Nanobody design against a DUF2917 family protein

Target, a DUF2917 family protein from Betaproteobacteria: MSTCREMTLRDGEILSLSHARGREITVLAGRLWITEEASNDDVWLEAGQHANLSGDGLAVIESVGASCVEIH

Starting nanobody (VHH), numbered sequentially along the chain: EVQLVESGGGLVQPGGSLRLSCAASGYTFPFYAMGWYRQAPGKGREFVAAIFSDGLTVYADSVKGRFTISRDNSKNTVYLQMNSLRAEDTAVYYCAADGEDPGSDRYWGQGTQVTVSS

Co-folded model of the target and the binder:
Amino acid sequence: MSTCREMTLRDGEILSLSHARGREITVLAGRLWITEEASNDDVWLEAGQHANLSGDGLAVIESVGASCVEIH
Amino acid sequence: EVQLVESGGGLVQPGGSLRLSCAASGYTFPFYAMGWYRQAPGKGREFVAAIFSDGLTVYADSVKGRFTISRDNSKNTVYLQMNSLRAEDTAVYYCAADGEDPGSDRYWGQGTQVTVSS
């Protein structure tokens, strides 16, 4: 990840987002595991994929290996 | 139509082993992430193991060191080798596979029963 200008996460690093509804997570490099407090489903993202968050509560984003992510 | 078919479940004694297979058809190969989940009676579905398209693996803490996930992209198939089985591993095991849009393109199998009983 020689030119990650958005956000770098280390292996196992956790990012928590409140008020996540309507936000979009894009993985530029690496991998993520995303869970939402109001959902029993999880989401796995690889580089080049994105997901829209739909819950009104807490979203938990965990990095699998080092990752470069963009949050809108 | 995408179809996932699990096989390899059954009855086994504690400490035993089983190997689950999940063959996928009807999708333009390859899937992105593939994985296994399980659901015991009266409980929610829980994550067991996942394998990314490049072969990197992730395990739930409860199965690390005992279960091994692998995939064969040429056959669009994912496997779960389960060793040192315990009573708490008793569940219906579901295969999952993610297409291009993981938020909307997740496909599930019908499940295979694993029962660990002395």

All structures and binding effects here are computed predictions, and none has been measured.

1. The first round makes the binder replacements F52Y/D101S. F52, in CDR2, rests against target R31, W44, E46 and V64, while D101, in CDR3, has no lasting contact. The pair is predicted to be very harmful, and no reliable complex emerges. An added hydroxyl may fit poorly where F52 sits, though the effect of D101S cannot be separated. The starting design remains the parent sequence.

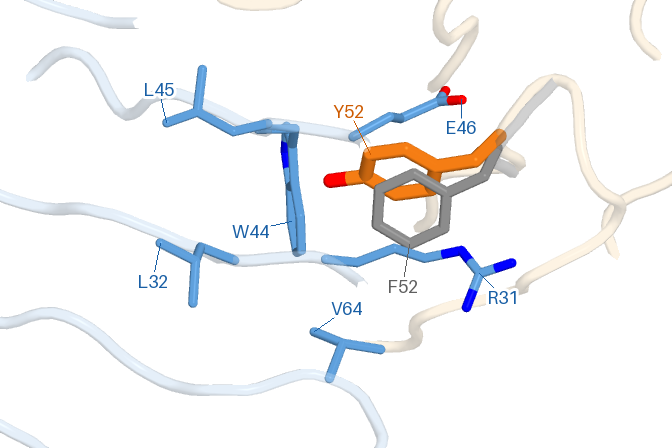
F52Y overlaid on the parent pose, with the old side chain gray, the new one orange, and target residues including R31, W44, E46 and V64 blue. The close-ups each come from a single predicted structure, whose polar contacts are dashed; a bond that most other predictions lack is treated as absent in the text.

2. Next comes V58W/E100Y/G103T. V58 in CDR2 touches target W44 and V64; in CDR3, E100 has a backbone hydrogen bond with target Q49, and G103 has no steady partner. This round is predicted to be strongly harmful and is discarded. The binder cannot be placed with confidence, perhaps because tryptophan needs far more room than valine.

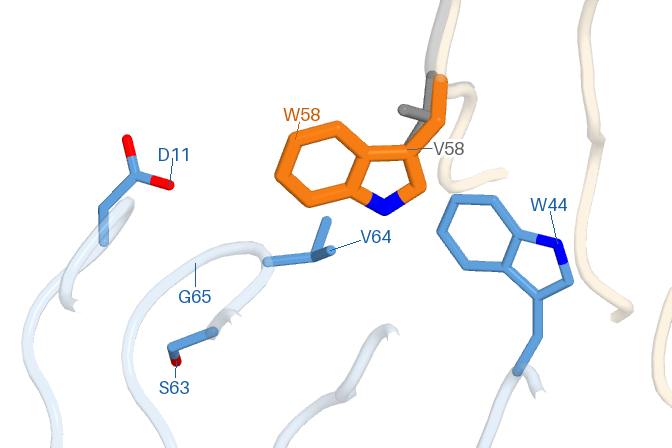
V58W overlaid on the parent pose, near target W44, V64 and G65.

3. L56Y/S104R changes a CDR2 leucine lying against target R31 and a CDR3 serine without a stable contact. The combination is predicted to be very harmful, so the parent sequence stands. With no dependable bound structure, the contacts do not explain why.

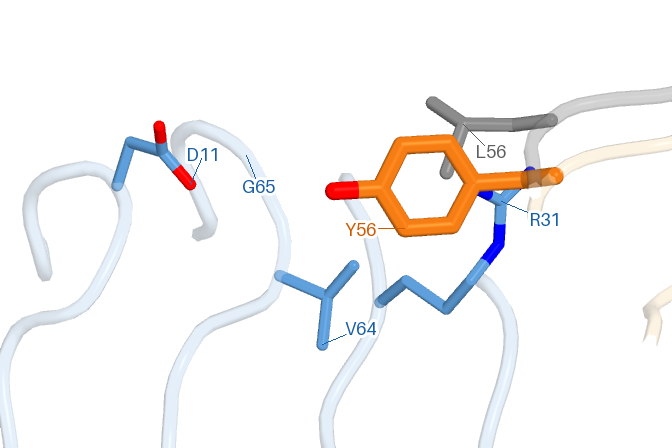
L56Y beside target D11, R31, V64 and G65.

4. L56Y/V58W/E100Y regroups earlier replacements. L56 meets target R31, V58 meets target W44 and V64, and E100 hydrogen-bonds to target Q49. Together they are predicted to be severely harmful and are dropped. No convincing pose forms. Larger rings could crowd the CDR2 face, but no replacement is tested alone.

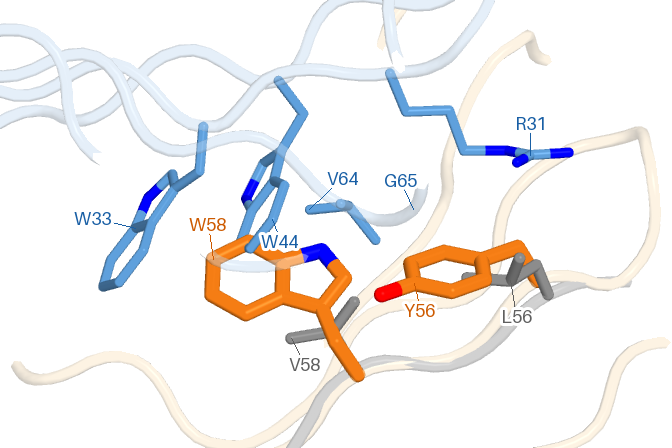
V58W and L56Y overlaid on the parent pose, near target R31, W33, W44 and V64.

5. In L56A/D98Q/P102D, the leucine against target R31 is shortened and two CDR3 residues change: D98, which grazes target W44, and P102, which lies on target L45 and Q49. The set is predicted to be helpful and becomes the parent sequence. A56 still reaches R31, Q98 settles against W44, and D102 brushes target H50, A51 and N52. Binder R106 also gains a hydrogen bond to the backbone of target D42. A longer, neutral glutamine plausibly suits the tryptophan better than a carboxylate, and removing proline may let the loop rearrange, but the credit belongs to the set.

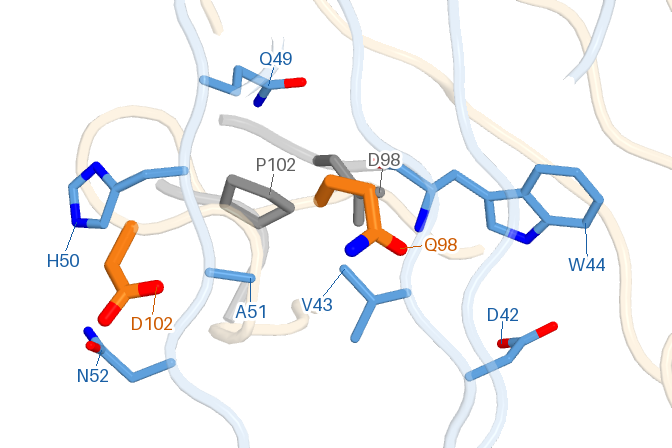
P102D and D98Q near target W44, Q49, H50 and N52, with the old binder overlaid on the new pose.

6. F52V/D101Y alters the CDR2 ring among target R31, W44, E46 and V64, and a CDR3 aspartate now skimming target H50. It is predicted to be very harmful and is not kept. The binding pose becomes uncertain, possibly because valine cannot span the surface that phenylalanine covers.

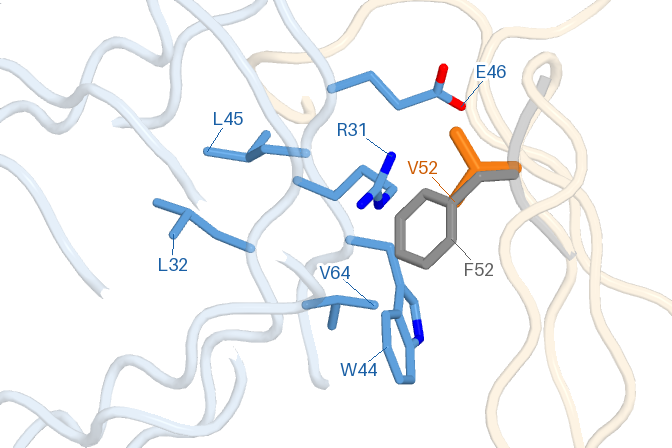
F52V overlaid on the parent pose, among target R31, W44, E46 and V64.

7. This round tries D54W/D101Y. D54 in CDR2 lies against target R31 and forms a salt bridge with it; D101 only just reaches target H50. Predicted to be strongly harmful, the pair is set aside. There is no trustworthy complex, and losing the negative charge opposite R31 is one likely contributor.

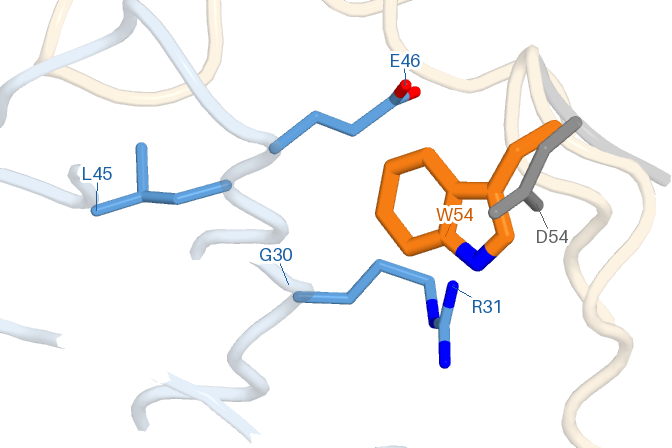
D54W overlaid on the parent pose, near target R31 and E46.

8. A56Y/S104R enlarges the CDR2 alanine against target R31 and the CDR3 serine that lightly touches target V43, H50, A51 and N52. These replacements are predicted to be helpful and are carried into the parent sequence. Y56 covers target R31, V64 and G65. R104 forms a salt bridge with target E36, lies along V43 and hydrogen-bonds to the N52 backbone. Elsewhere, binder A96 meets target W44, Q98 bonds to the W44 backbone, and E100 regains its backbone bond with target Q49. The longer side chains probably help by reaching more of the target. This variant differs from that of round 3 only by D98Q/P102D, so the pair's predicted value depends on the surrounding CDR3.

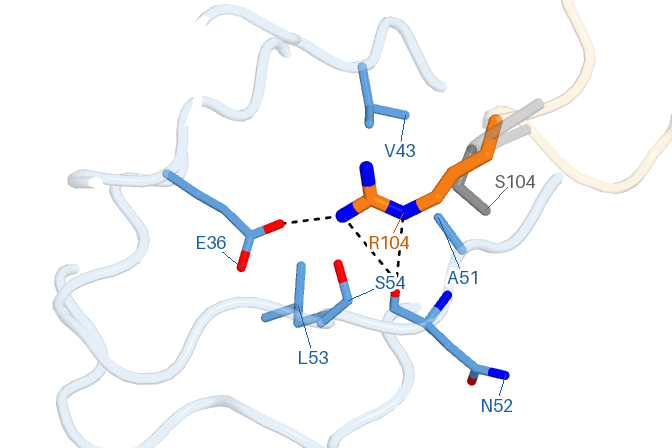
S104R with target E36, V43, A51 and N52.

9. G35Y/F52Y/D101Q spans all three CDRs. G35 in CDR1 grazes target W44, F52 sits among target R31, W44, E46 and V64, and D101 now shares a backbone-to-backbone hydrogen bond with target H50. The round is predicted to be very harmful, leaving the parent sequence in place. No reliable pose is found. A tyrosine in place of glycine may collide with W44, and F52Y is again a suspect.

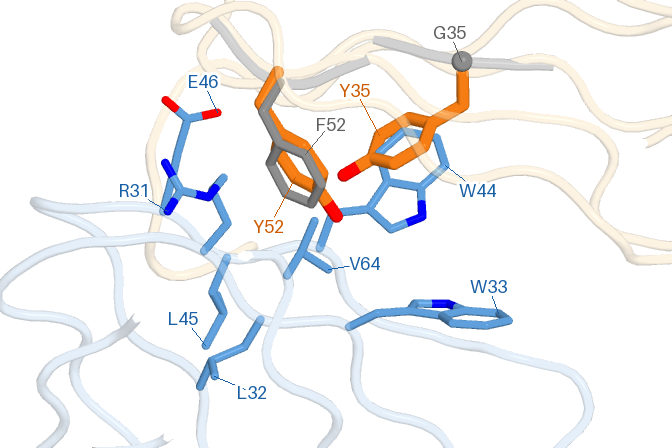
F52Y and G35Y overlaid on the parent pose, near target R31, W33, W44 and E46.

10. The replacements are Y32Q/Y56H/E100Y. Y32 in CDR1 leans on target E46 and Q49, Y56 covers target R31, V64 and G65, and E100 has its backbone bond with Q49. They are predicted to be severely harmful and are discarded. The complex is no longer well defined; smaller, more polar residues at 32 and 56 may give up useful ring packing.

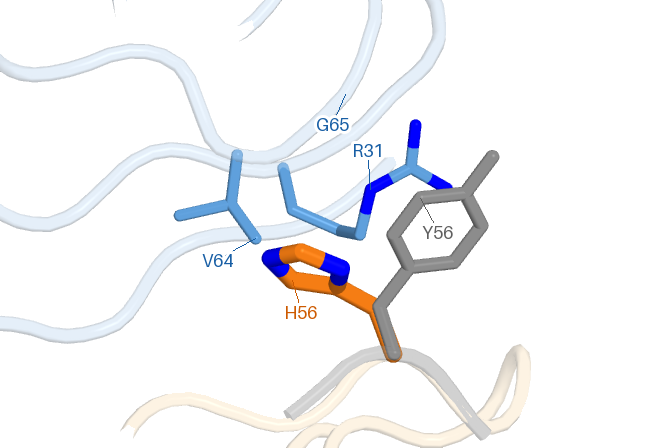
Y56H overlaid on the parent pose, beside target R31, V64 and G65.

11. F52L/Q98W/R104F changes the central CDR2 ring and the CDR3 glutamine, both against target W44, along with the arginine that engages target E36, V43 and N52. The combination is predicted to be very harmful and goes no further. No credible pose remains. Phenylalanine cannot supply the salt bridge, and tryptophan may overfill position 98, though the contributions cannot be separated.

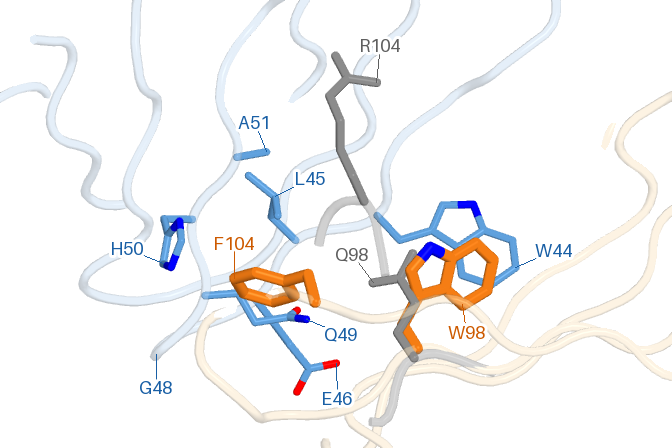
R104F and Q98W overlaid on the parent pose, with target W44, L45, Q49 and H50.

12. S53E/Y56S stays within CDR2. S53 holds target E46 through backbone and side-chain hydrogen bonds, and Y56 lies over target R31, V64 and G65. The pair is predicted to be strongly harmful and is dropped. The binder finds no settled position. Glutamate would be expected to repel E46, while serine offers little of the tyrosine's surface.

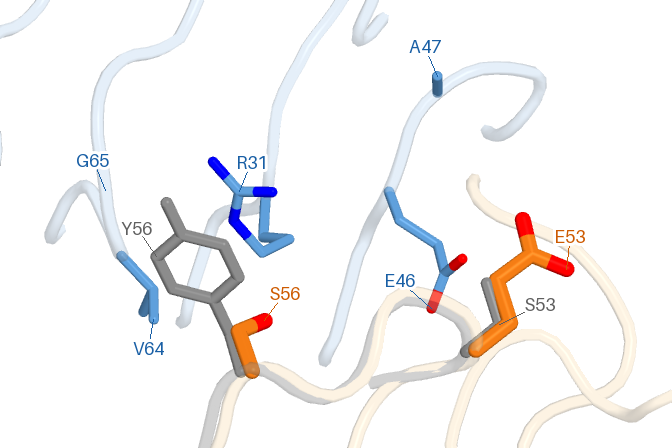
Y56S and S53E overlaid on the parent pose, near target R31, E46 and V64.

13. Next is Y56F/G103N/R106Q. Y56 contacts target R31, V64 and G65. In CDR3, G103 pairs backbones with target H50, and R106 touches target W44 while holding target D42 by a salt bridge and a bond to its backbone. The set is predicted to be very harmful and is not adopted. A pose does survive, in which F56 keeps only R31 and Q106 only the bond to the D42 backbone. N103 trades H50 for target V43, A51 and the N52 backbone. Target W44 gains a hydrogen bond from binder Y37 and contact with V58, but loses packing from Y37 and A96 and the bond from Q98. The new contacts apparently cannot offset the lost charge pairing, backbone pairing and packing.

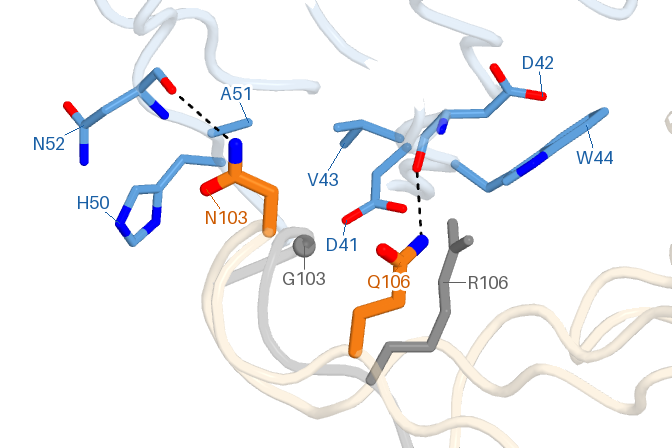
G103N and R106Q with target D42, V43, W44, H50 and N52.

14. M34V/F52D/R104N replaces a CDR1 methionine at the edge of target W44, the CDR2 ring beside target W44 and E46, and the CDR3 arginine paired with target E36. This round is predicted to be severely harmful, and the parent sequence is retained. No dependable complex forms. Aspartate would put a negative charge near E46 in place of a nonpolar ring, and asparagine lacks arginine's reach and charge.

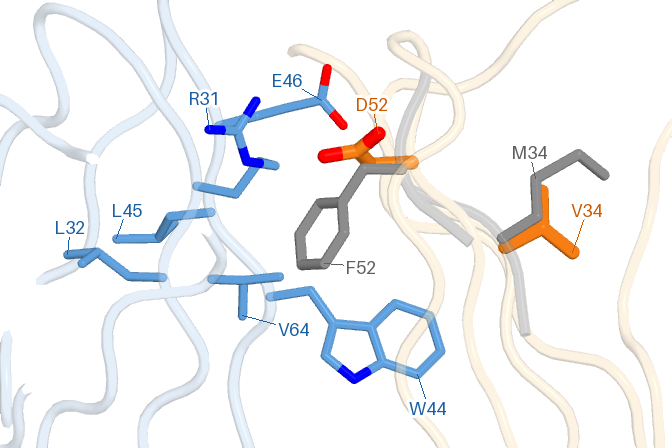
F52D and M34V overlaid on the parent pose, near target R31, W44, E46 and V64.

15. A50L/D101Q changes a CDR2 alanine against target W44 and the CDR3 aspartate whose backbone bonds to that of target H50. The pair is predicted to be harmless, with no clear gain, so the parent sequence stays. L50 touches target W33 as well as W44, and Q101 keeps the backbone bond, which needs no particular side-chain group. However, binder Y37 loses its packing with target D42, and binder F52 with W44, so gains and losses may cancel. The tolerance of D101Q here points to G35Y or F52Y in round 9.

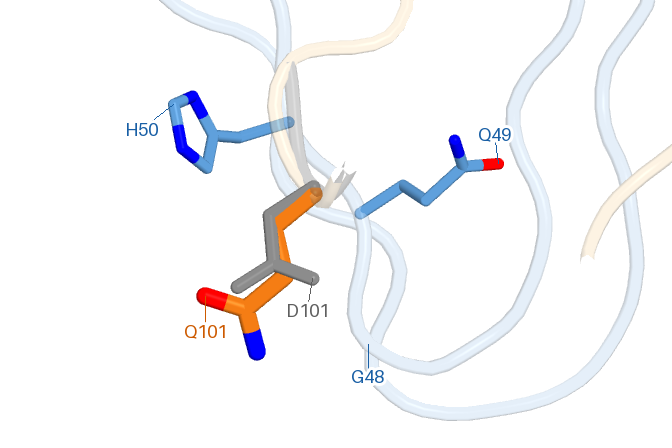
D101Q beside target G48, Q49 and H50.

16. S53P/R106S alters the CDR2 serine bonded to target E46 and the CDR3 arginine on target D42 and W44. Together the replacements are predicted to be very harmful, and neither is kept. The pose is unresolved. Proline has neither a backbone NH nor a hydroxyl to offer E46, and serine cannot form a salt bridge with D42; either loss could matter.

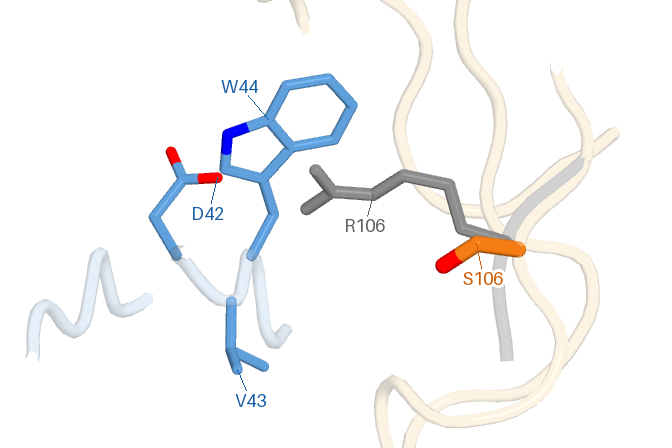
R106S overlaid on the parent pose, beside target D42, V43 and W44.

17. In S53K/D54A/D101F, the outgoing residues bond to target E46, R31 and the H50 backbone, respectively. The set is predicted to be strongly harmful and is discarded. No reliable placement emerges. Although lysine complements E46 in charge, it may be too long for the serine's site, and alanine gives up the R31 salt bridge.

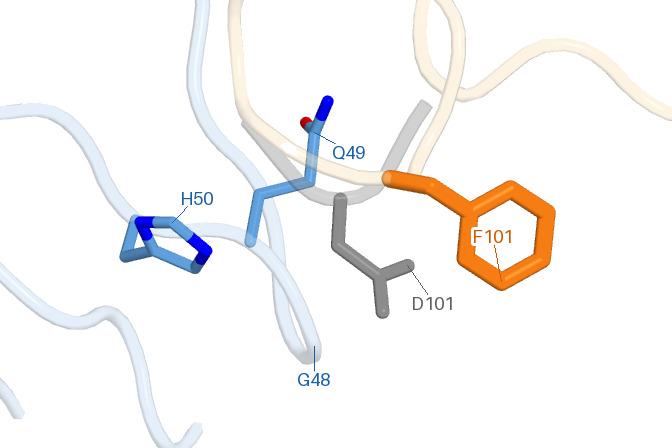
D101F overlaid on the parent pose, beside target G48, Q49 and H50.

18. S53N/Y56D changes the CDR2 serine at target E46 and the tyrosine over target R31, V64 and G65. Predicted to be very harmful, it leaves the parent sequence unchanged. The binder cannot be confidently positioned. Asparagine may miss serine's close hydrogen-bond geometry, and aspartate, though opposite in charge to R31, probably covers little of the patch.

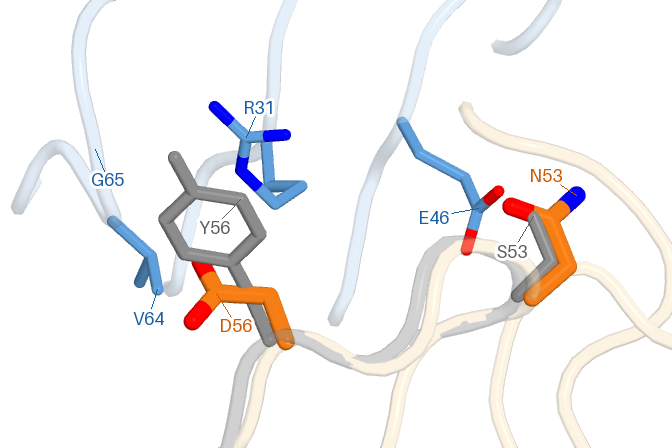
Y56D and S53N overlaid on the parent pose, near target R31, E46, V64 and G65.

19. Y32K/M34E puts charges into CDR1, where Y32 rests on target E46 and Q49 and M34 scarcely reaches target W44. The pair is predicted to be severely harmful and is not carried forward. No convincing complex results. This methionine usually points into a nanobody's core, so glutamate might disturb the loop's support, on top of the loss of the Y32 ring.

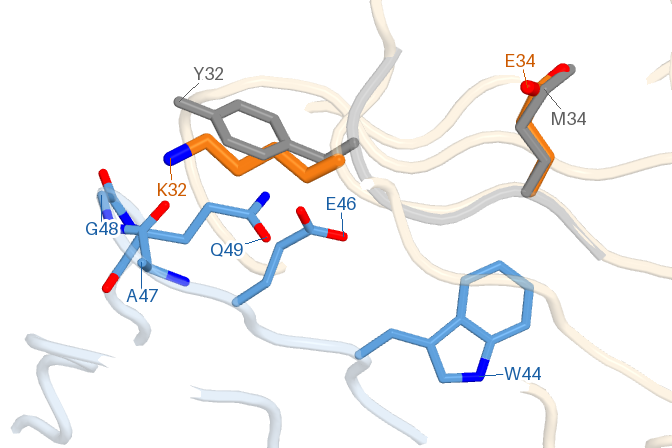
Y32K and M34E overlaid on the parent pose, near target W44, E46 and Q49.

The best design comes from round 8 and carries L56Y/D98Q/P102D/S104R relative to the start: EVQLVESGGGLVQPGGSLRLSCAASGYTFPFYAMGWYRQAPGKGREFVAAIFSDGYTVYADSVKGRFTISRDNSKNTVYLQMNSLRAEDTAVYYCAAQGEDDGRDRYWGQGTQVTVSS

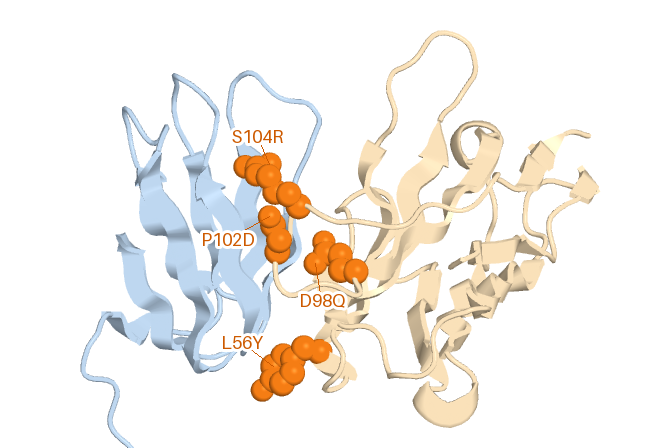
The whole final complex, with the target pale blue, the binder pale orange and side chains that differ from the start as orange spheres.

This design is predicted to be far better than the starting nanobody, although confidence in its modelled interface is only moderate. Every round changes several residues, so preferences at single positions are inferences.

The predictions favor a binder that surrounds target W44 with aromatic and compact side chains: Y37 and F47 from the framework, together with A33, A50, F52 and A96, and a neutral Q98 that also bonds to the target backbone. Binder Y32 adds a ring against target E46 and Q49. Binder Y56 adds one over target R31, V64 and G65, although it and R104 are favored only once Q98/D102 are present.

Around that center, the predictions favor matched polar partners: a small hydrogen-bonding S53 for target E46, an acidic D54 for target R31, and long, positive R104 and R106 for target E36 and D42. CDR3 also pairs its backbone with target H50 at binder positions 101 and 103. Leucine at 50 and glutamine at 101 are tolerated together. The predictions argue against replacing binder F52 or S53, removing the salt bridges, adding large rings at 35 or 58, and placing charges at 32 and 34.